Biochemist: A helix methionine sits at the centre of this site on the Ner winged helix-turn-helix DNA-binding domain-containing protein from Acetobacteraceae.

The target is: MAQKPMGMHPEDIKAALRKMFGSLAAFSVMIGRDSRAVSKTIATPGYSVPIEREIAKALKVAVKAIWPDRYHSDGTPVSFVVPRIPTALRGSAHRQNEVAA

The starting nanobody, numbered sequentially, is: QVQLQESGGGLVQAGESLRLSCAASGGTSNANVMGWFRQAPGKEREFVASISVRNGYTYAMDFVKGRFTISRDNSKNTLYLQMNSLKPEDTAVYYCAAFDRLSTGDPDDYTFYWGQGTQVTVSS

Structure prediction before any mutation:
Amino acid sequence: MAQKPMGMHPEDIKAALRKMFGSLAAFSVMIGRDSRAVSKTIATPGYSVPIEREIAKALKVAVKAIWPDRYHSDGTPVSFVVPRIPTALRGSAHRQNEVAA
Amino acid sequence: QVQLQESGGGLVQAGESLRLSCAASGGTSNANVMGWFRQAPGKEREFVASISVRNGYTYAMDFVKGRFTISRDNSKNTLYLQMNSLKPEDTAVYYCAAFDRLSTGDPDDYTFYWGQGTQVTVSS
């Protein structure tokens, strides 16, 4: 009878990151990724183990404590079958919006 | 509108150090993240390191981790990149950048402001 931790609710993860960085997009860009990468990682198990580790590091919580269902008991990530979607920022990003003068 | 101006680049020998500076001016920026990118000849611009304006949290890519340290002086609105143990592979134009997300509620609404760049050349 193992006491399985519940992990963090996705909305609590998002709220914690928004409090620290202002937005999920800001944190995504800060770790060199597409602006949507962090939100996709929170929503989709197996989307990006490296981004899960960065979230855990930023929140100072073990990655398995955030997502117990995404990791085996030895801490290695569970394999998920998901379509591969590029998450890396490639050089200079083109601006989505013009800055108002 | 934020304006960014890099300085501190130059020619150095492998193993030496340089400190880049980036002065931010022109209106108060609402940027949440500032950082450094670099571009070597014939290559795409690549992310190097970043710092959160809100709390000082830093991130650096593995290829510079332990050698480059990003920092910011809030009172002078100046971003720094301390580059130690420089290698010829670090030769590039280094750009200061600020990430400024527009207050639209859309997480994909953002703007990068870029500096003009400063050349770093590391000879073997």

How do they meet?

Structural biologist: That methionine, M30, is surrounded by the binder's V33, S50, S52 and Y57. CDR2 also covers nearby target F21, while CDR3 lies against target A25, A26 and V29. All structures and effects on binding here come from computation, not measurement. Each candidate is compared with the template, the best design so far.

Biochemist: What about Y to W at position 57, F to V at 99 and T to Y at 111?

Structural biologist: The candidate ranks far lower. W57 keeps the tyrosine's contacts with target F21, M30 and A58 and adds K57, but the smaller V99 loses target A25. Y111 finds no steady partner. Contacts alone hardly explain such a drop.

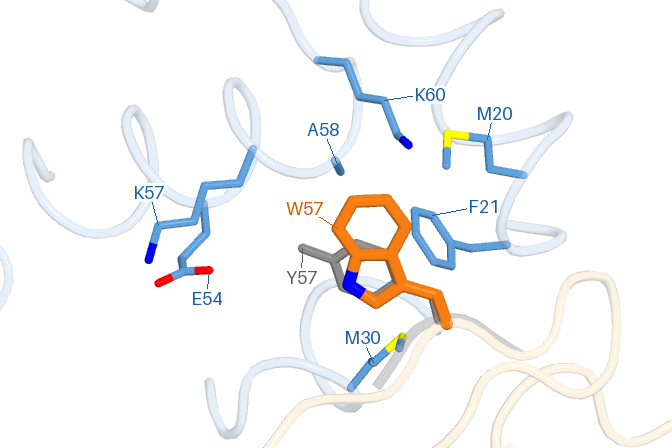
Y to W at 57 near target F21, M30 and K57, with the old side chain gray, the new orange and the target blue. Dashes in these pictures mark polar contacts in a single prediction; the description keeps to bonds found in a majority of the models.

Biochemist: And S to T at position 50, N to S at 55 and Y to A at 59, all in CDR2?

Structural biologist: They are predicted to weaken binding greatly, leaving no reliable pose. In the template, S50 and N55 hydrogen-bond to the target backbone at M30 and M20, and Y59 rests against target I31 and E54. Any of these could suffer.

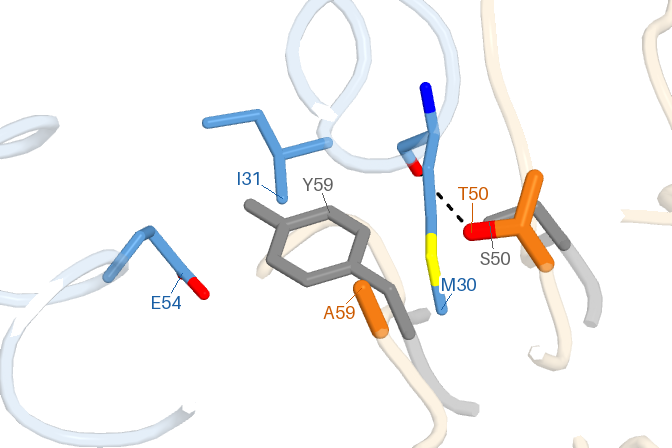
Y to A at 59 and S to T at 50, beside target M30, I31 and E54.

Biochemist: Take N to S at position 30, D to E at 108 and T to V at 111.

Structural biologist: This ranks far lower, and its placement is uncertain. The old contacts don't explain it: D108 only grazes target R36, and the others have no steady partner.

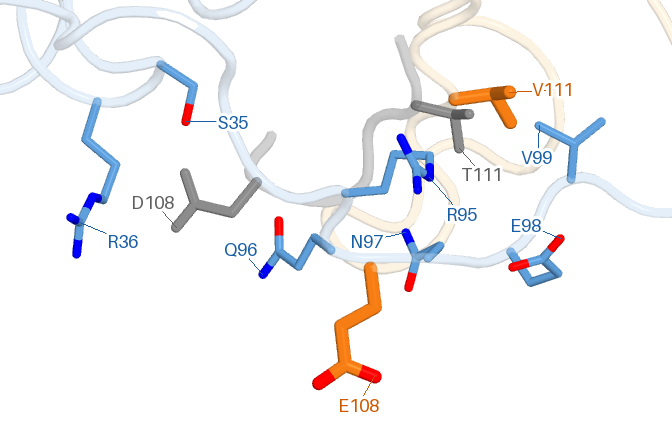
D to E at 108 and T to V at 111, overlaid on the template pose near target R36 and N97.

Biochemist: What follows from N to M at position 55, Y to V at 57 and P to V at 107?

Structural biologist: Much weaker predicted binding, without a dependable pose. Methionine lacks the amide with which N55 can bond to target M20, and valine probably cannot span target F21, M30 and A58 like tyrosine.

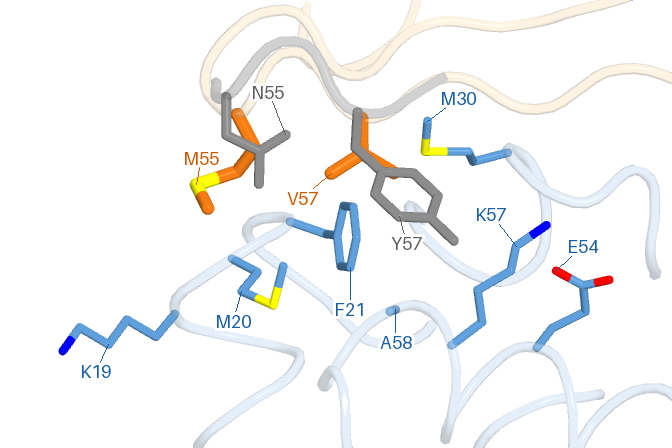
Y to V at 57 and N to M at 55, overlaid on the template pose by target M20, F21 and M30.

Biochemist: In CDR3, consider R to E at position 101, D to Q at 108 and T to D at 111.

Structural biologist: The candidate ranks far lower and cannot be placed reliably. R101 leans on target S23 in the template. Losing that, or making the loop more negative, might matter.

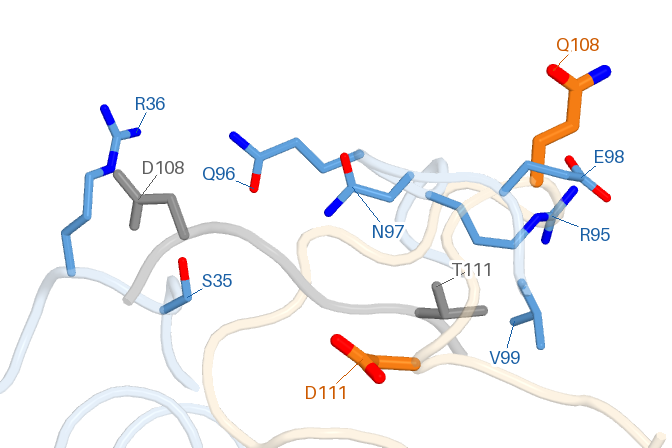
D to Q at 108 and T to D at 111, overlaid on the template pose near target R36 and R95.

Biochemist: How about P to R at position 107, D to M at 109 and T to Y at 111?

Structural biologist: These are predicted to strengthen binding, and all enter the template. None of the old residues has a steady contact. Now the pose shifts, with M109 meeting target V99 and Y111 meeting target N97, while R107 stays free. Added surface may help, though Y111 also appears in the first candidate, so it is no guarantee.

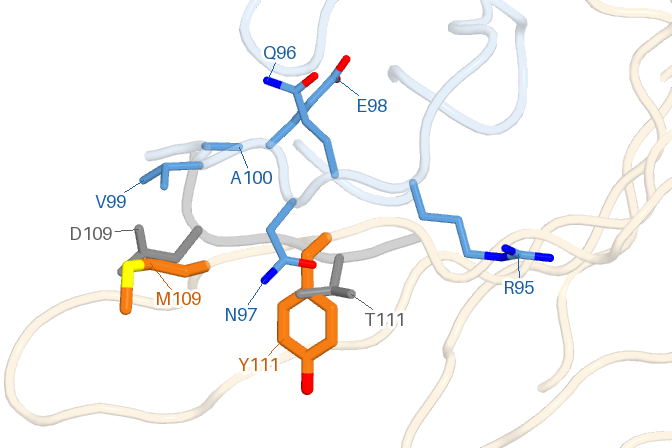
D to M at 109 and T to Y at 111, near target N97 and V99.

Biochemist: Next come S to Q at position 52, R to Q at 54 and Y to V at 57.

Structural biologist: That ranks lower, in a different pose. The template's S52 and Y57 cover target F21 and M30, and R54 hydrogen-bonds to the target's K19 and M20 backbone. All that disappears, leaving Q52 brushing target R18.

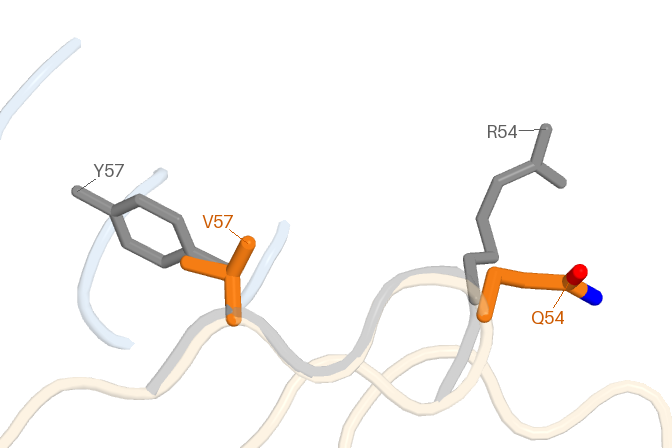
R to Q at 54 and Y to V at 57, with the old binder overlaid on the new pose and no target residue near enough to draw.

Biochemist: Suppose N to R at position 32, I to E at 51 and Y to G at 59?

Structural biologist: Predicted binding weakens sharply, and no trustworthy pose emerges. N32 and I51 make only glancing contacts, but glycine removes the ring against target I31, and a charge at 51 could disturb the nanobody's core.

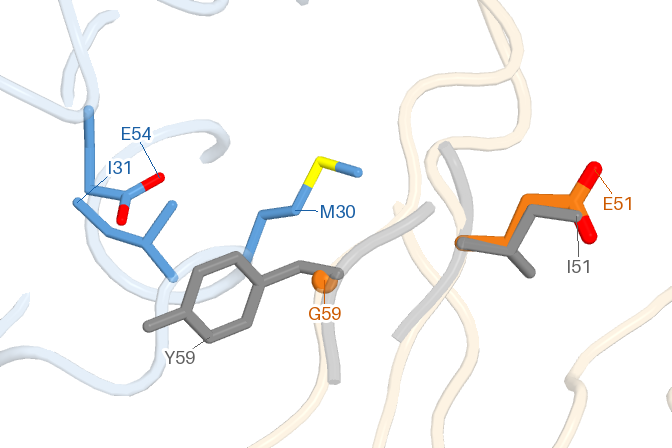
Y to G at 59 and I to E at 51, overlaid on the template pose beside target M30, I31 and E54.

Biochemist: And S to N at position 50, Y to V at 57 and R to H at 107?

Structural biologist: It ranks far lower, with its position unresolved. R107 has no steady contact to lose, so I suspect the changes around target M30, where S50 bonds to the backbone and Y57 covers the side chain.

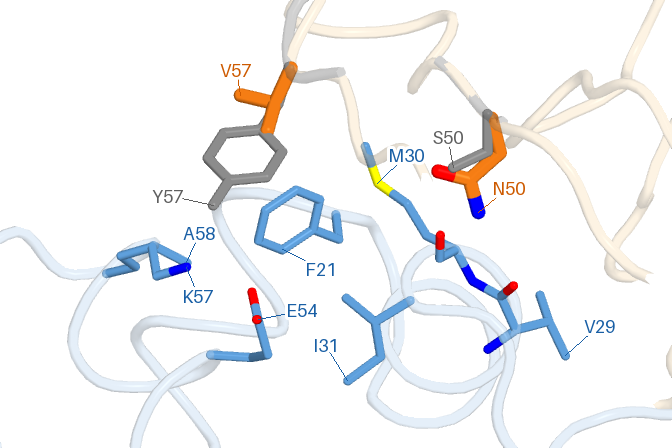
Y to V at 57 and S to N at 50, overlaid on the template pose around target F21 and M30.

Biochemist: What of I to F at position 51, Y to D at 57 and Y to W at 59?

Structural biologist: They are predicted to weaken binding substantially. In a shifted pose, W59 adds target F27, M30 and A58 and a hydrogen bond to E54, while position 51 stays marginal. But D57 only skims target F21 and M30, and S52 loses F21. Aspartate probably suits that hydrophobic patch poorly.

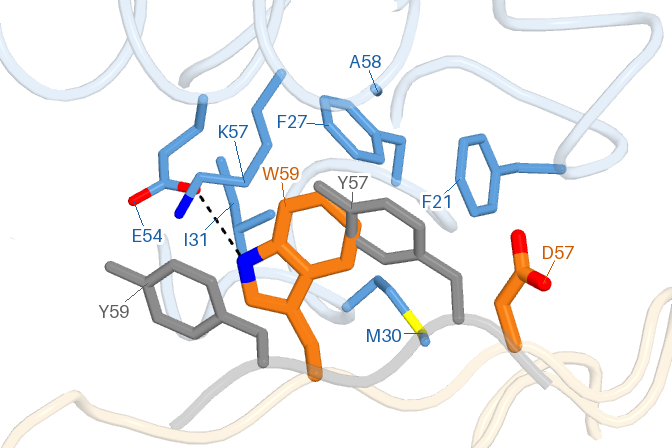
Y to W at 59 and Y to D at 57, beside target F21, F27, M30 and E54.

Biochemist: Then N to D at position 32, S to R at 52 and D to G at 108?

Structural biologist: The candidate ranks far lower, despite new polar contacts. The pose shifts: R52 bonds to target F21's backbone, G108 to target S35, and binder D62 forms a salt bridge with target K57. Yet D32 is unengaged, position 52 loses target M30, V33 loses A26, and R54 loses F21 and G22. The lost packing may outweigh the gains.

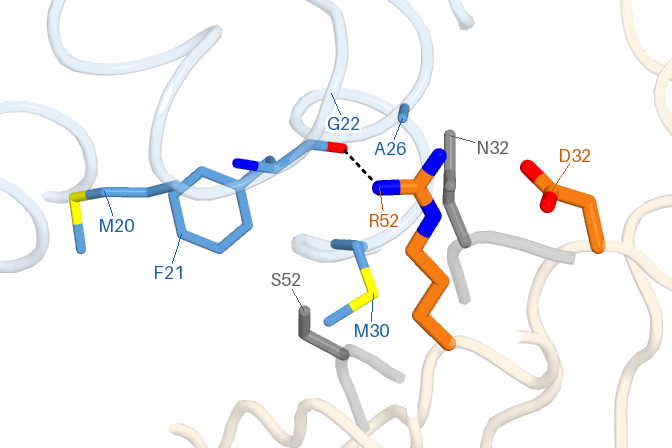
S to R at 52 and N to D at 32, near target F21, A26 and M30.

Biochemist: How do S to W at position 52, Y to G at 57 and Y to G at 111 fare?

Structural biologist: They are predicted to weaken binding severely, with no convincing pose. Tryptophan may crowd the space by target F21 and M30, while the glycines remove rings touching those residues and target N97.

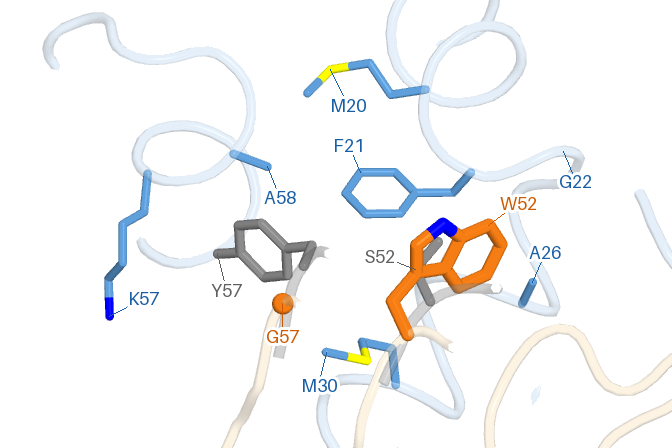
S to W at 52 and Y to G at 57, around target F21, M30 and A58.

Biochemist: And S to T at position 52, Y to K at 59 and F to L at 99?

Structural biologist: Ranking falls far lower, and the pose is unreliable. Threonine adds a branch beside target F21 and M30, and the aromatic rings against target I31 and V29 go. Their effects cannot be separated.

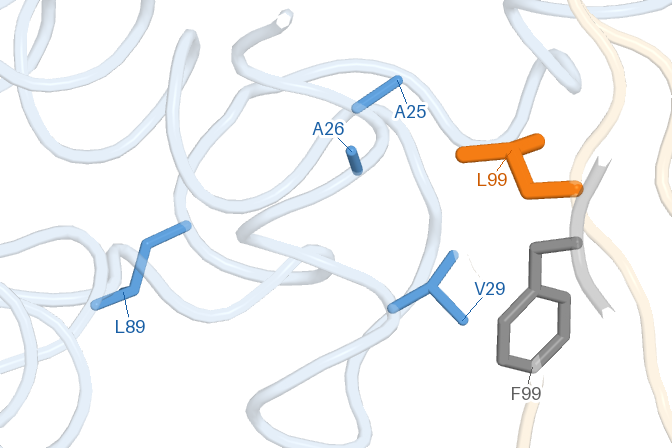
F to L at 99, near target A25, A26 and V29.

Biochemist: What about Y to F at position 110, Y to N at 111 and F to L at 112?

Structural biologist: That is predicted to weaken binding. Position 110 trades a backbone hydrogen bond with target E98 for contact with A25 and A26. Positions 111 and 112 lose target N97 and L89, perhaps because the new side chains are smaller.

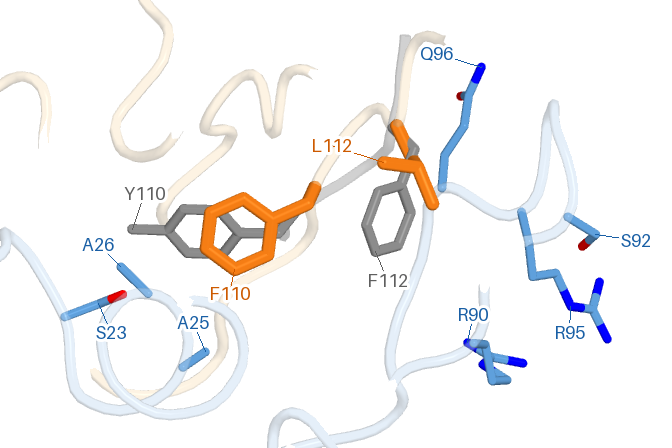
Y to F at 110 and F to L at 112, near target A25, A26 and R95.

Biochemist: Consider S to P at position 50, F to W at 99 and Y to E at 110.

Structural biologist: It ranks far lower, with no credible placement. Proline lacks serine's hydroxyl for bonding to target M30 and may distort the binder's strand. W99 could also crowd target V29.

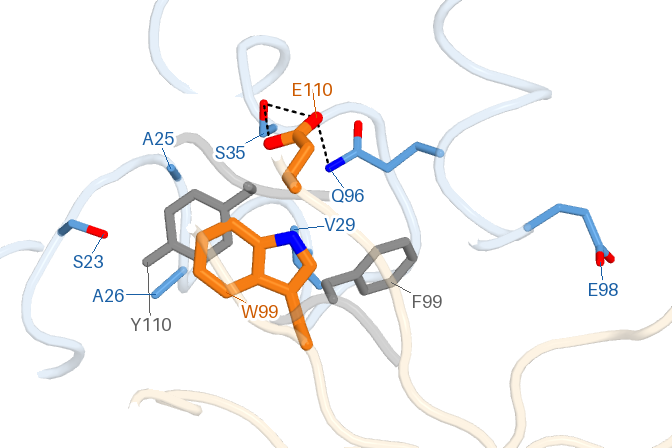
F to W at 99 and Y to E at 110, near target A26, V29 and E98.

Biochemist: And N to Q at position 32, Y to S at 110 and F to W at 112?

Structural biologist: These are predicted to strengthen binding, and all join the template. Where N32 only brushes target F21 and A26, the longer Q32 hydrogen-bonds to S23 and rests on A26. S110 gives up the bond to target E98, and W112 meets V29 where F112 meets L89. As the pose shifts, R54, N55 and Y59 gain packing against target M20, F21 and M30 respectively. The gain plausibly reflects a closer overall fit.

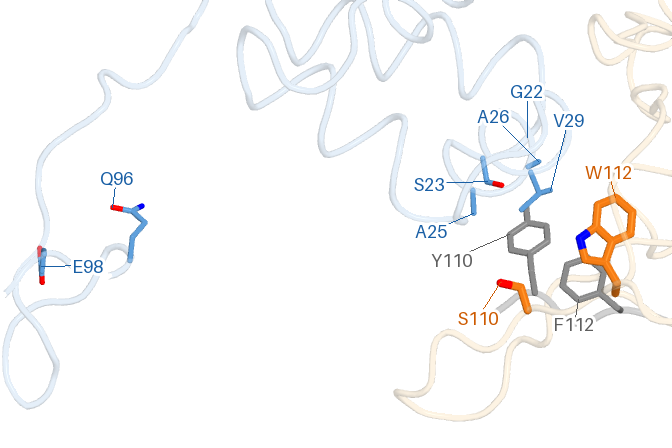
F to W at 112 and Y to S at 110, near target A25, A26 and V29.

Biochemist: What happens with S to Q at position 52, R to K at 54 and Y to F at 59?

Structural biologist: The candidate ranks far lower and cannot be positioned with confidence. Glutamine may be too large beside target F21 and M30. Position 54 also loses its guanidinium near target M20, and 59 its hydroxyl near E54.

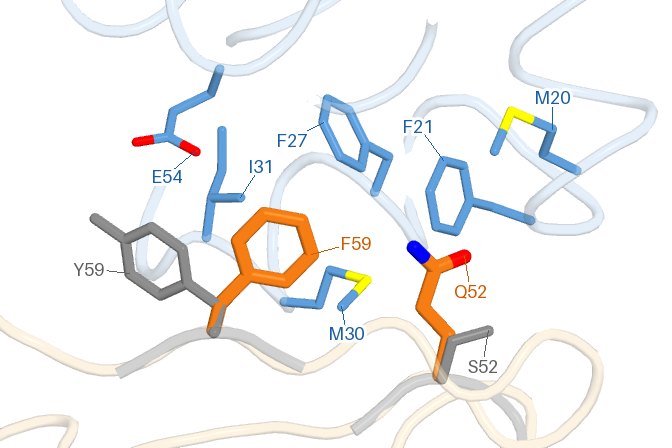
Y to F at 59 and S to Q at 52, overlaid on the template pose near target F21, M30 and E54.

Biochemist: And V to I at position 33, S to Y at 50 and Y to E at 57?

Structural biologist: A large weakening of binding is predicted, with no dependable pose. All three old residues touch target M30, so added bulk and charge probably spoil the fit around it.

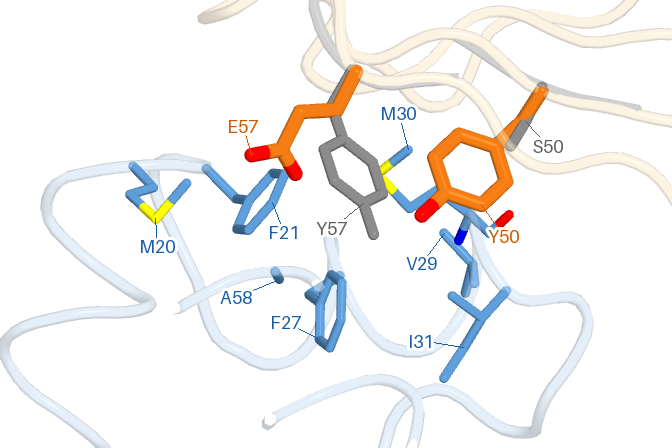
Y to E at 57 and S to Y at 50, overlaid on the template pose around target F21, M30 and I31.

Biochemist: Which design ranks highest overall?

Structural biologist: The one carrying Q32, R107, M109, S110, Y111 and W112. It ranks far higher than the start, with a confidently predicted interface, although M109 and Y111 no longer show their earlier contacts.

Its sequence is: QVQLQESGGGLVQAGESLRLSCAASGGTSNAQVMGWFRQAPGKEREFVASISVRNGYTYAMDFVKGRFTISRDNSKNTLYLQMNSLKPEDTAVYYCAAFDRLSTGDRDMSYWYWGQGTQVTVSS

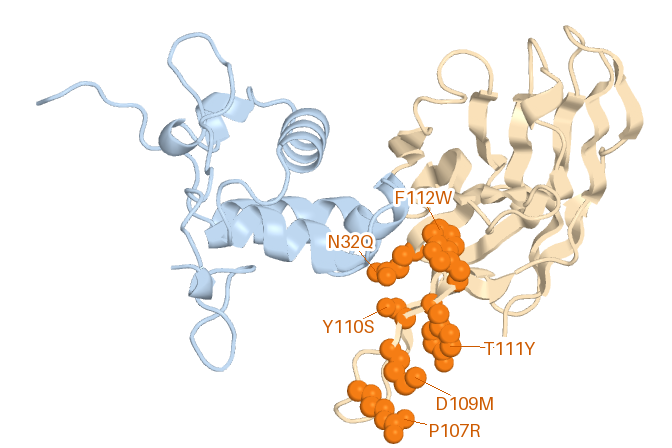
The whole final complex, with the target pale blue, the binder pale orange and side chains differing from the start as orange spheres.

Biochemist: So what does this target want?

Structural biologist: The predictions favor enclosing target M30 and F21 with compact V33, small S50 and S52, and aromatic Y57 and Y59. R54 and N55 lie against target M20 and F21, with N55 and S50 supplying hydrogen bonds to the target backbone. Aromatic F99 and W112 cover target V29, and Q32 offers an amide to target S23. Binder K65 remains near the like-charged target K57, a possible liability.

Changes always come in groups, so individual preferences are inferences. Still, every candidate altering CDR2 ranks lower. The predictions argue against added bulk at 50 or 52, small or acidic residues at 57, and trading hydrophobic packing for extra polar contacts.